A minibinder against an HNH endonuclease

The surface this binder covers belongs to an HNH endonuclease from Enterobacterales. It is built from helices, strands and their connecting loops, and it mixes aromatic and charged side chains with glycines, which leave the backbone accessible. The binder is a helical protein of 94 residues. All structures and binding changes here are computed, not measured.

Target sequence: MAKEPAIEFLRECLCYNPETGVIIWLPRPRIHFATERVFKTWHSRFCGKLAGGVNSNGYIEIGIQGRLMKGHRIAWALSYGEYPSGDIDHINGVRDDNRLINLRDVTRRGNSRNAARHSNNSSGISGVYWHIRDNRWVAAINFAGMQRHLGYYPCLIDAAAARKSAELKYGYHENHGRAQQ

Starting binder: PSFEEILYQLMRDLLKMEGKSFKEAKRLLSQAAKKFKDRVKKISKSEEKYKKFEKKVNRVEKSFLKALDELEEDGEPIDVIEITDQFVMEALFQ

In silico complex, binder last:
């Protein structure tokens, strides 16, 4: 299959806990299903339960949109808002341990330790990053030489919106810049 | 073939139900389940583990044949993608 599901679709279907590595089925919207009967059957059977299972090679696999997806690719996508560019490596060698700290995007050049590429924030969006202990996206902005927290959000899109609103409000300039207003 | 390849084949076989009558969809579902079991048997290392797997697939097959009967009774369409996803997840992980 050439196309992976839209990340927005994944967010409607699945919840990922980066600290535990667990992926759970959410209550999916009715519009995902052609009929009321299939909608109710799906919710009775899967809603709120662990998504997927461990395959014969030790990886978590999840059936979604007529595809089998590796759990680590979904975990990465939900955490960073984009699919990994290369393969995912499990740092401790345990293939069903999908905690975010155990996942590394393996490039052809291997083990780049460039924190700016992976930790520029877990989202790829300036000032928006995953807070492991609270299981939430954090939006923050530097203003007047101090980091200001804008809030904790369950959803990446909400954190990004909060950051963008703050940028507009403060006339944001990076580093030593003071807000124009 | 690897187990992942066998799973891919199961999904392809089930997706063939798209655009079919209920009679043909039920036939295709049973055929897909049989092929899935036969392919897993060929790579199975344990007869006892395979028998547990086979029982589970048979139970799931019966459940989805019943679901197709109910859709037919109600005059509802076959939601092939969702039925395929649910079959695979139940047969594999439940």
């Amino acid at each position: 299959m050439a196309k992976e599901p839209a990340i927005e679709f994944l967010r409607e279907c699945l919840c990922y806990n980066p600290e535990t590595g667990v992926i759970i089925w959410l209550p999916r919207p009715r519009i995902h299903f052609a009929t009321e009967r299939v909608f109710k059957t799906w919710h009775s059977r899967f809603c709120g339960k662990l998504a997927g299972g461990v395959n014969s090679n030790g990886y978590i696999e999840i059936g979604i949109q007529g595809r089998l997806m590796k759990g680590h690719r979904i975990a990465w996508a939900l955490s960073y808002g984009e699919y990994p560019s290369g393969d995912i490596d499990h740092i401790n060698g345990v293939r069903d341990d999908n905690r975010l700290i155990n996942l590394r995007d393996v490039t052809r050049r291997g083990n780049s330790r460039n924190a700016a590429r992976h930790s520029n924030n877990s989202s790829g969006i300036s000032g928006v990053y995953w807070h492991i202990r609270d299981n939430r996206w954090v939006a923050a902005i530097n203003f007047a030489g101090m980091q200001r927290h804008l809030g904790y959000y369950p959803c990446l899109i909400d954190a990004a919106a909060a950051r963008k609103s703050a940028e507009l409000k403060y006339g944001y300039h990076e580093n030593h810049g003071r807000a124009q207003q | 073939p690897s187990f992942e390849e066998i799973l891919y084949q199961l999904m392809r076989d089930l997706l063939k139900m798209e655009g079919k009558s209920f009679k043909e969809a039920k036939r295709l579902l049973s055929q897909a389940a049989k092929k899935f079991k036969d392919r897993v048997k060929k790579i199975s290392k344990s007869e006892e583990k395979y028998k547990k797997f086979e029982k589970k697939v048979n139970r799931v097959e019966k459940s989805f044949l019943k679901a197709l009967d109910e859709l037919e009774e109600d005059g509802e369409p076959i939601d092939v993608i969702e039925i395929t996803d649910q079959f695979v997840m139940e047969a594999l992980f439940q």

The starting binder has no reliably predicted position on the target. Each mutant is made from the best design so far and compared with it, and every substitution is in the binder.

We begin with Q86M, in helix 4. According to the prediction, this mutant binds the target far better than the start. The binder now takes up a defined position, with M86 against the target's T41, W42 and F46. Methionine is flexible and nonpolar, so it probably suits this largely aromatic patch better than the amide of glutamine does. Q86M is carried forward.

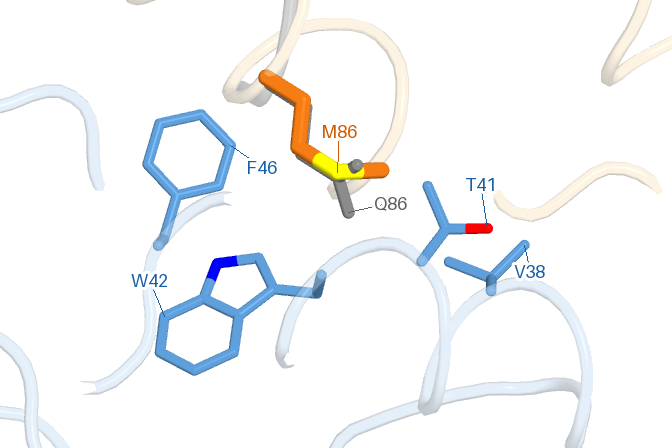
Q86M beside target V38, T41, W42 and F46, with the old side chain gray, the new one orange and target residues blue. In every panel, a dashed line is a polar contact in that particular model; only those that persist from model to model count as bonds in the text.

E82Y, also in helix 4, gives a far weaker predicted binder than the best design so far. E82 forms a salt bridge with target R28 and rests on target F33, whereas the tyrosine mutant cannot be placed with confidence. Losing the charge pair is a likely cause, and the bulky ring may add to the cost. E82 stays.

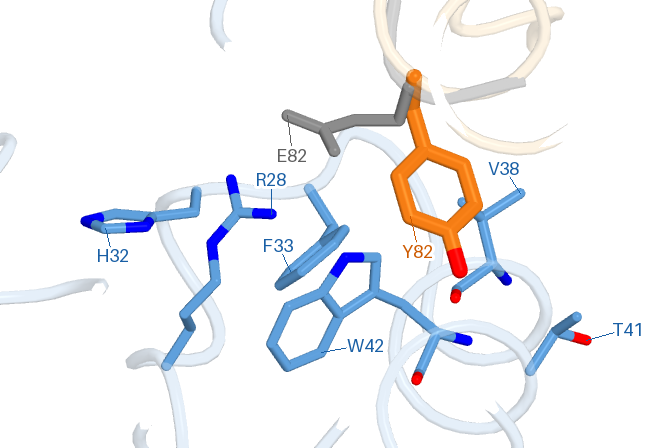
E82Y overlaid on the earlier design's pose, near target R28, H32, F33 and W42.

With M89V, further along helix 4, the binder's hold is predicted to loosen greatly. M89 spans target F46, G52, I62 and G63, but valine reaches only F46. The short, branched side chain apparently cannot bridge from the target's helix to its strands, and a new contact between binder F64 and target R45 does not compensate. Methionine is kept.

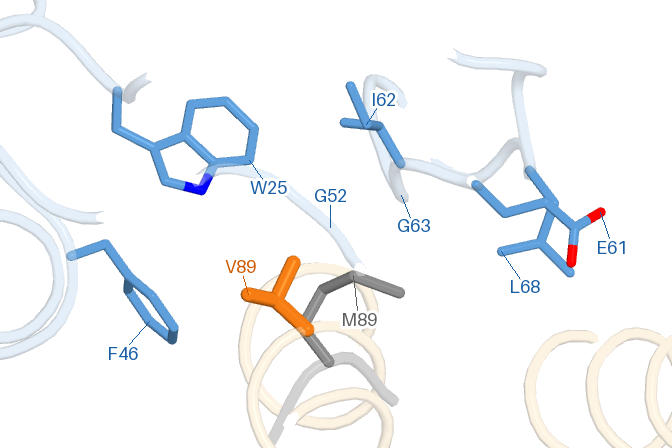
M89V among target F46, G52, I62 and G63.

One would expect the helix 4 mutant D85Q to bind far more weakly than the best design so far. D85 lies against target G63 and I64 and hydrogen-bonds to the backbone of target Q65 and G66. With glutamine, no dependable arrangement of the complex emerges. A compact carboxylate may fit this turn in a way that a longer, neutral amide cannot. The substitution is dropped.

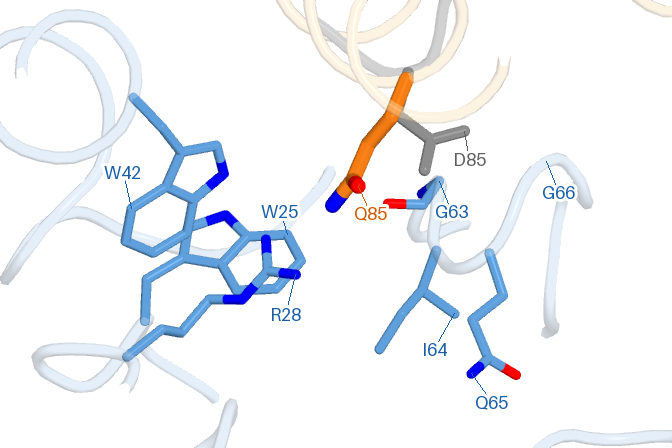
D85Q overlaid on the earlier design's pose, beside target G63, I64, Q65 and G66.

For E4F, in helix 1, the modelled interface binds worse. E4 touches target N55 and sits near the like charge of target E61, while phenylalanine lies against target E61 and L68. Removing a repulsion and adding nonpolar contact both sound helpful, so the contacts do not explain this result. E4 remains.

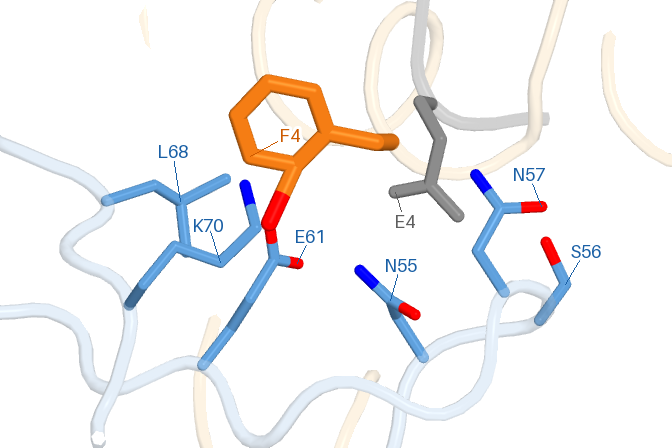
E4F near target N55, N57, E61, L68 and K70.

The next mutant pairs F64E, in helix 3, with P77L, in the following loop. According to the prediction, it binds far worse than the best design so far. F64 only grazes target R45 and P77 rests on target T35, yet the double mutant has no well-defined placement. Losing a nonpolar helix residue or a loop-stiffening proline could unsettle the binder, but we cannot separate the two effects. Neither substitution is kept.

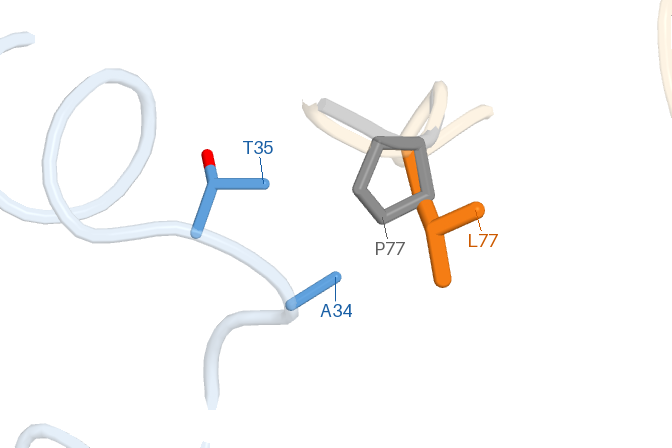
P77L overlaid on the earlier design's pose, beside target A34 and T35.

D85V, back in helix 4, makes a far weaker predicted binder. Valine's side chain cannot form the hydrogen bonds that aspartate makes to the backbone of target Q65 and G66, and the binder's position again becomes uncertain. Taken with D85Q, this suggests that the site needs hydrogen-bond acceptors with aspartate's reach, and perhaps its charge. D85 stays.

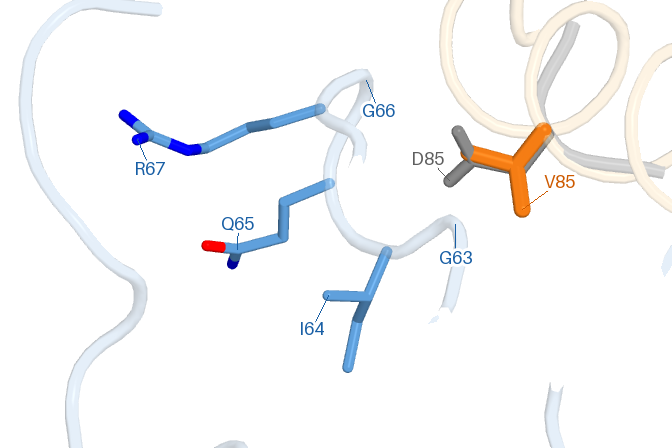
D85V overlaid on the earlier design's pose, near target G63, I64, Q65 and G66.

Once M11W is present in helix 1, the modelled hold on the target loosens sharply. M11 lies along target G66, R67 and L68. Tryptophan keeps these neighbors, adds target G63 and hydrogen-bonds to the backbone of target G66, while binder F64 settles against target R45. These gains do not account for the outcome, although the rigid ring may be hard to accommodate. More contact need not mean a better design, and M11 is retained.

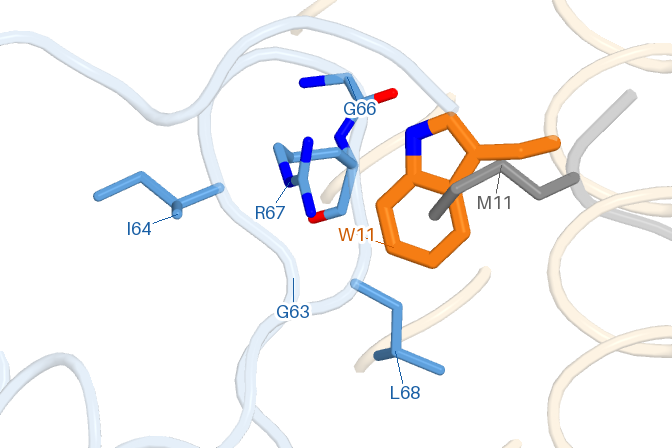
M11W beside target G63, G66, R67 and L68.

One would expect M89R, in helix 4, to bind far more weakly than the best design so far. Methionine occupies the space lined by target F46, G52, I62 and G63, and with arginine the complex is no longer reliably predicted. The likely difficulty is fitting a longer, charged group into a mostly nonpolar site. Arginine is not adopted.

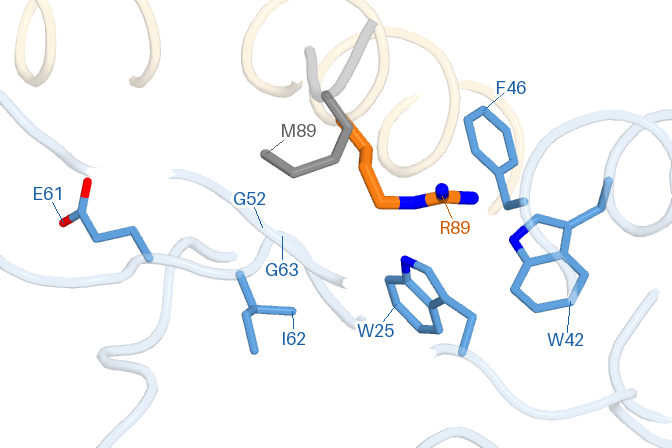
M89R among target W42, F46, G52, I62 and G63.

For M89Q, at the same position, the interface is predicted to bind about as well as before. Glutamine keeps the contact with target F46 and trades methionine's other packing for a hydrogen bond to the backbone of target G52. Binder F3 also comes to touch target S56. Being uncharged, unbranched near the backbone and similar in length may let glutamine stand in. With no clear gain, M89 stays.

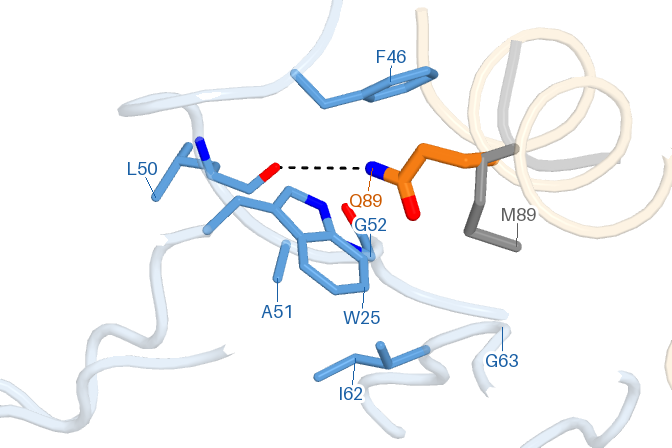
M89Q beside target F46, A51, G52 and I62.

According to the prediction, M89I binds far worse than the best design so far. Methionine's fit between target F46 and the strands gives way to a complex with no trustworthy arrangement. Isoleucine is nonpolar, but like valine it branches close to the backbone. Reach and shape therefore seem to matter more here than hydrophobicity alone. This substitution is also set aside.

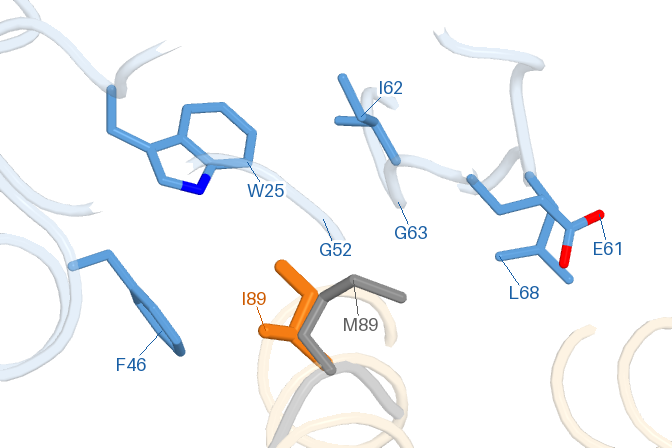
M89I among target F46, G52, I62 and G63.

A67L, in helix 3, gives a stronger predicted binder than the best design so far. Alanine makes no consistent contact with the target, whereas leucine reaches target R37. Arginine has a nonpolar stalk beneath its charged tip, and leucine plausibly gains by covering part of it. A67L is carried forward alongside Q86M.

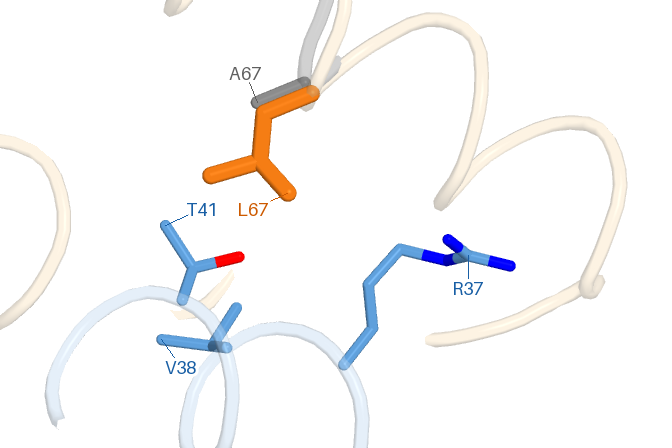
A67L near target R37, V38 and T41.

With both E76Q, in the loop before helix 4, and E90K, within that helix, the hold is predicted to loosen greatly. E76 touches target T35, and E90 forms a salt bridge with target R45 while leaning on target F46. The mutant has no convincing position on the target. Putting lysine next to arginine is the obvious suspect, though neither substitution is tested alone. Both are discarded.

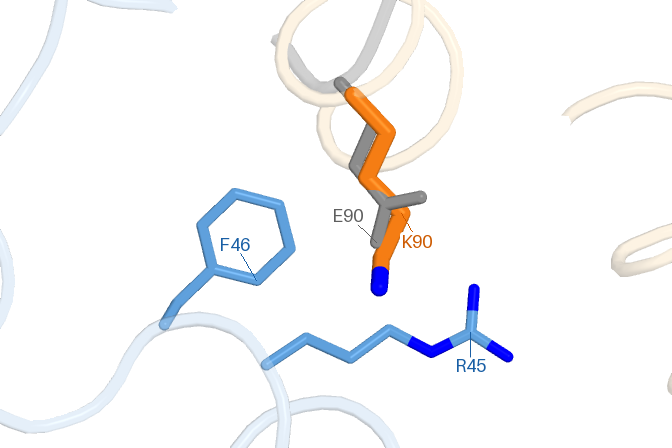
E90K overlaid on the earlier design's pose, beside target R45 and F46.

One would expect the mutant combining L7T and Y8Q, both in helix 1, to bind more tightly than the best design so far. L7 and Y8 each only brush target L68. Afterward T7 sits against it, Q8 remains marginal, and binder E4 gains a hydrogen bond to target N57. Smaller side chains may let the helix seat more closely, but the credit belongs to the pair. Both are carried forward.

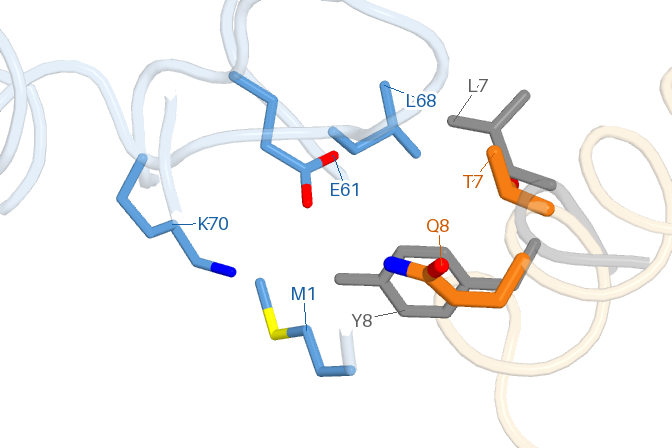
L7T and Y8Q near target E61, L68 and K70.

For E4H with M17L, again in helix 1, the modelled interface binds about the same. In the best design so far, E4 hydrogen-bonds to target N57 and forms a salt bridge with target K70, while still near target E61. Histidine merely skims E61, and binder F3 loses its contact with target S56. Binder position 17 has no lasting target contact as either residue. Relief of the repulsion might offset the lost interactions, although M17L could also contribute. Neither substitution is taken up.

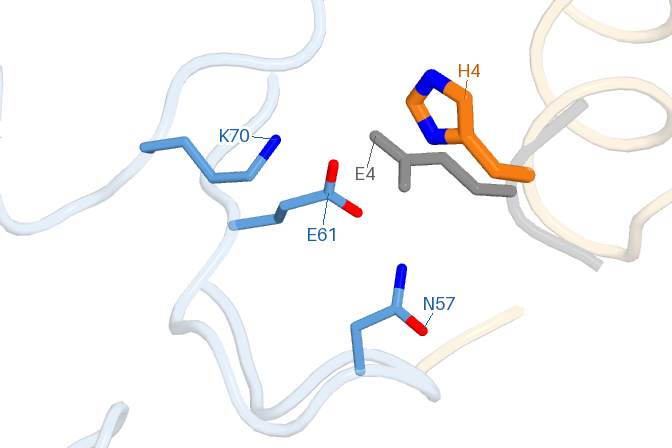
E4H beside target N57, E61 and K70.

The best design overall carries L7T, Y8Q, A67L and Q86M. It is predicted to bind far better than the start, and its interface is modelled with confidence.

Final binder: PSFEEITQQLMRDLLKMEGKSFKEAKRLLSQAAKKFKDRVKKISKSEEKYKKFEKKVNRVEKSFLKLLDELEEDGEPIDVIEITDMFVMEALFQ

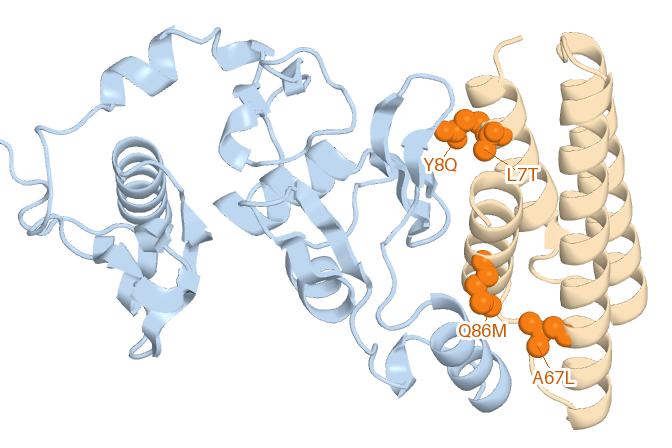
The whole final complex, with the target pale blue, the binder pale orange and side chains that differ from the start as orange spheres.

The predictions favor a binder anchored by helix 4. They call for methionine at position 86, against target T41, W42 and F46, and a slender, uncharged side chain at 89, where methionine and glutamine both serve. Around these sit acidic residues: binder E82 pairs with target R28, binder D85 meets the backbone of target Q65 and G66, and binder E90 pairs with target R45, although its importance is tested only in a double mutant.

The flanking helices extend this core. On helix 3, the predictions favor leucine at 67 against target R37, which also forms salt bridges with binder E70 and D74. On helix 1, they favor methionine at 11 and the combination of T7 and Q8 near target L68. Binder position 4 accepts glutamate, or histidine when accompanied by M17L.

The same predictions argue against valine, isoleucine or arginine at binder position 89, glutamine or valine at 85, and the large aromatic side chains tried at 4, 11 and 82. They also disfavor F64E with P77L, and E76Q with E90K. On this surface, matching each side chain's length, shape and charge to its site appears to count for more than adding bulk.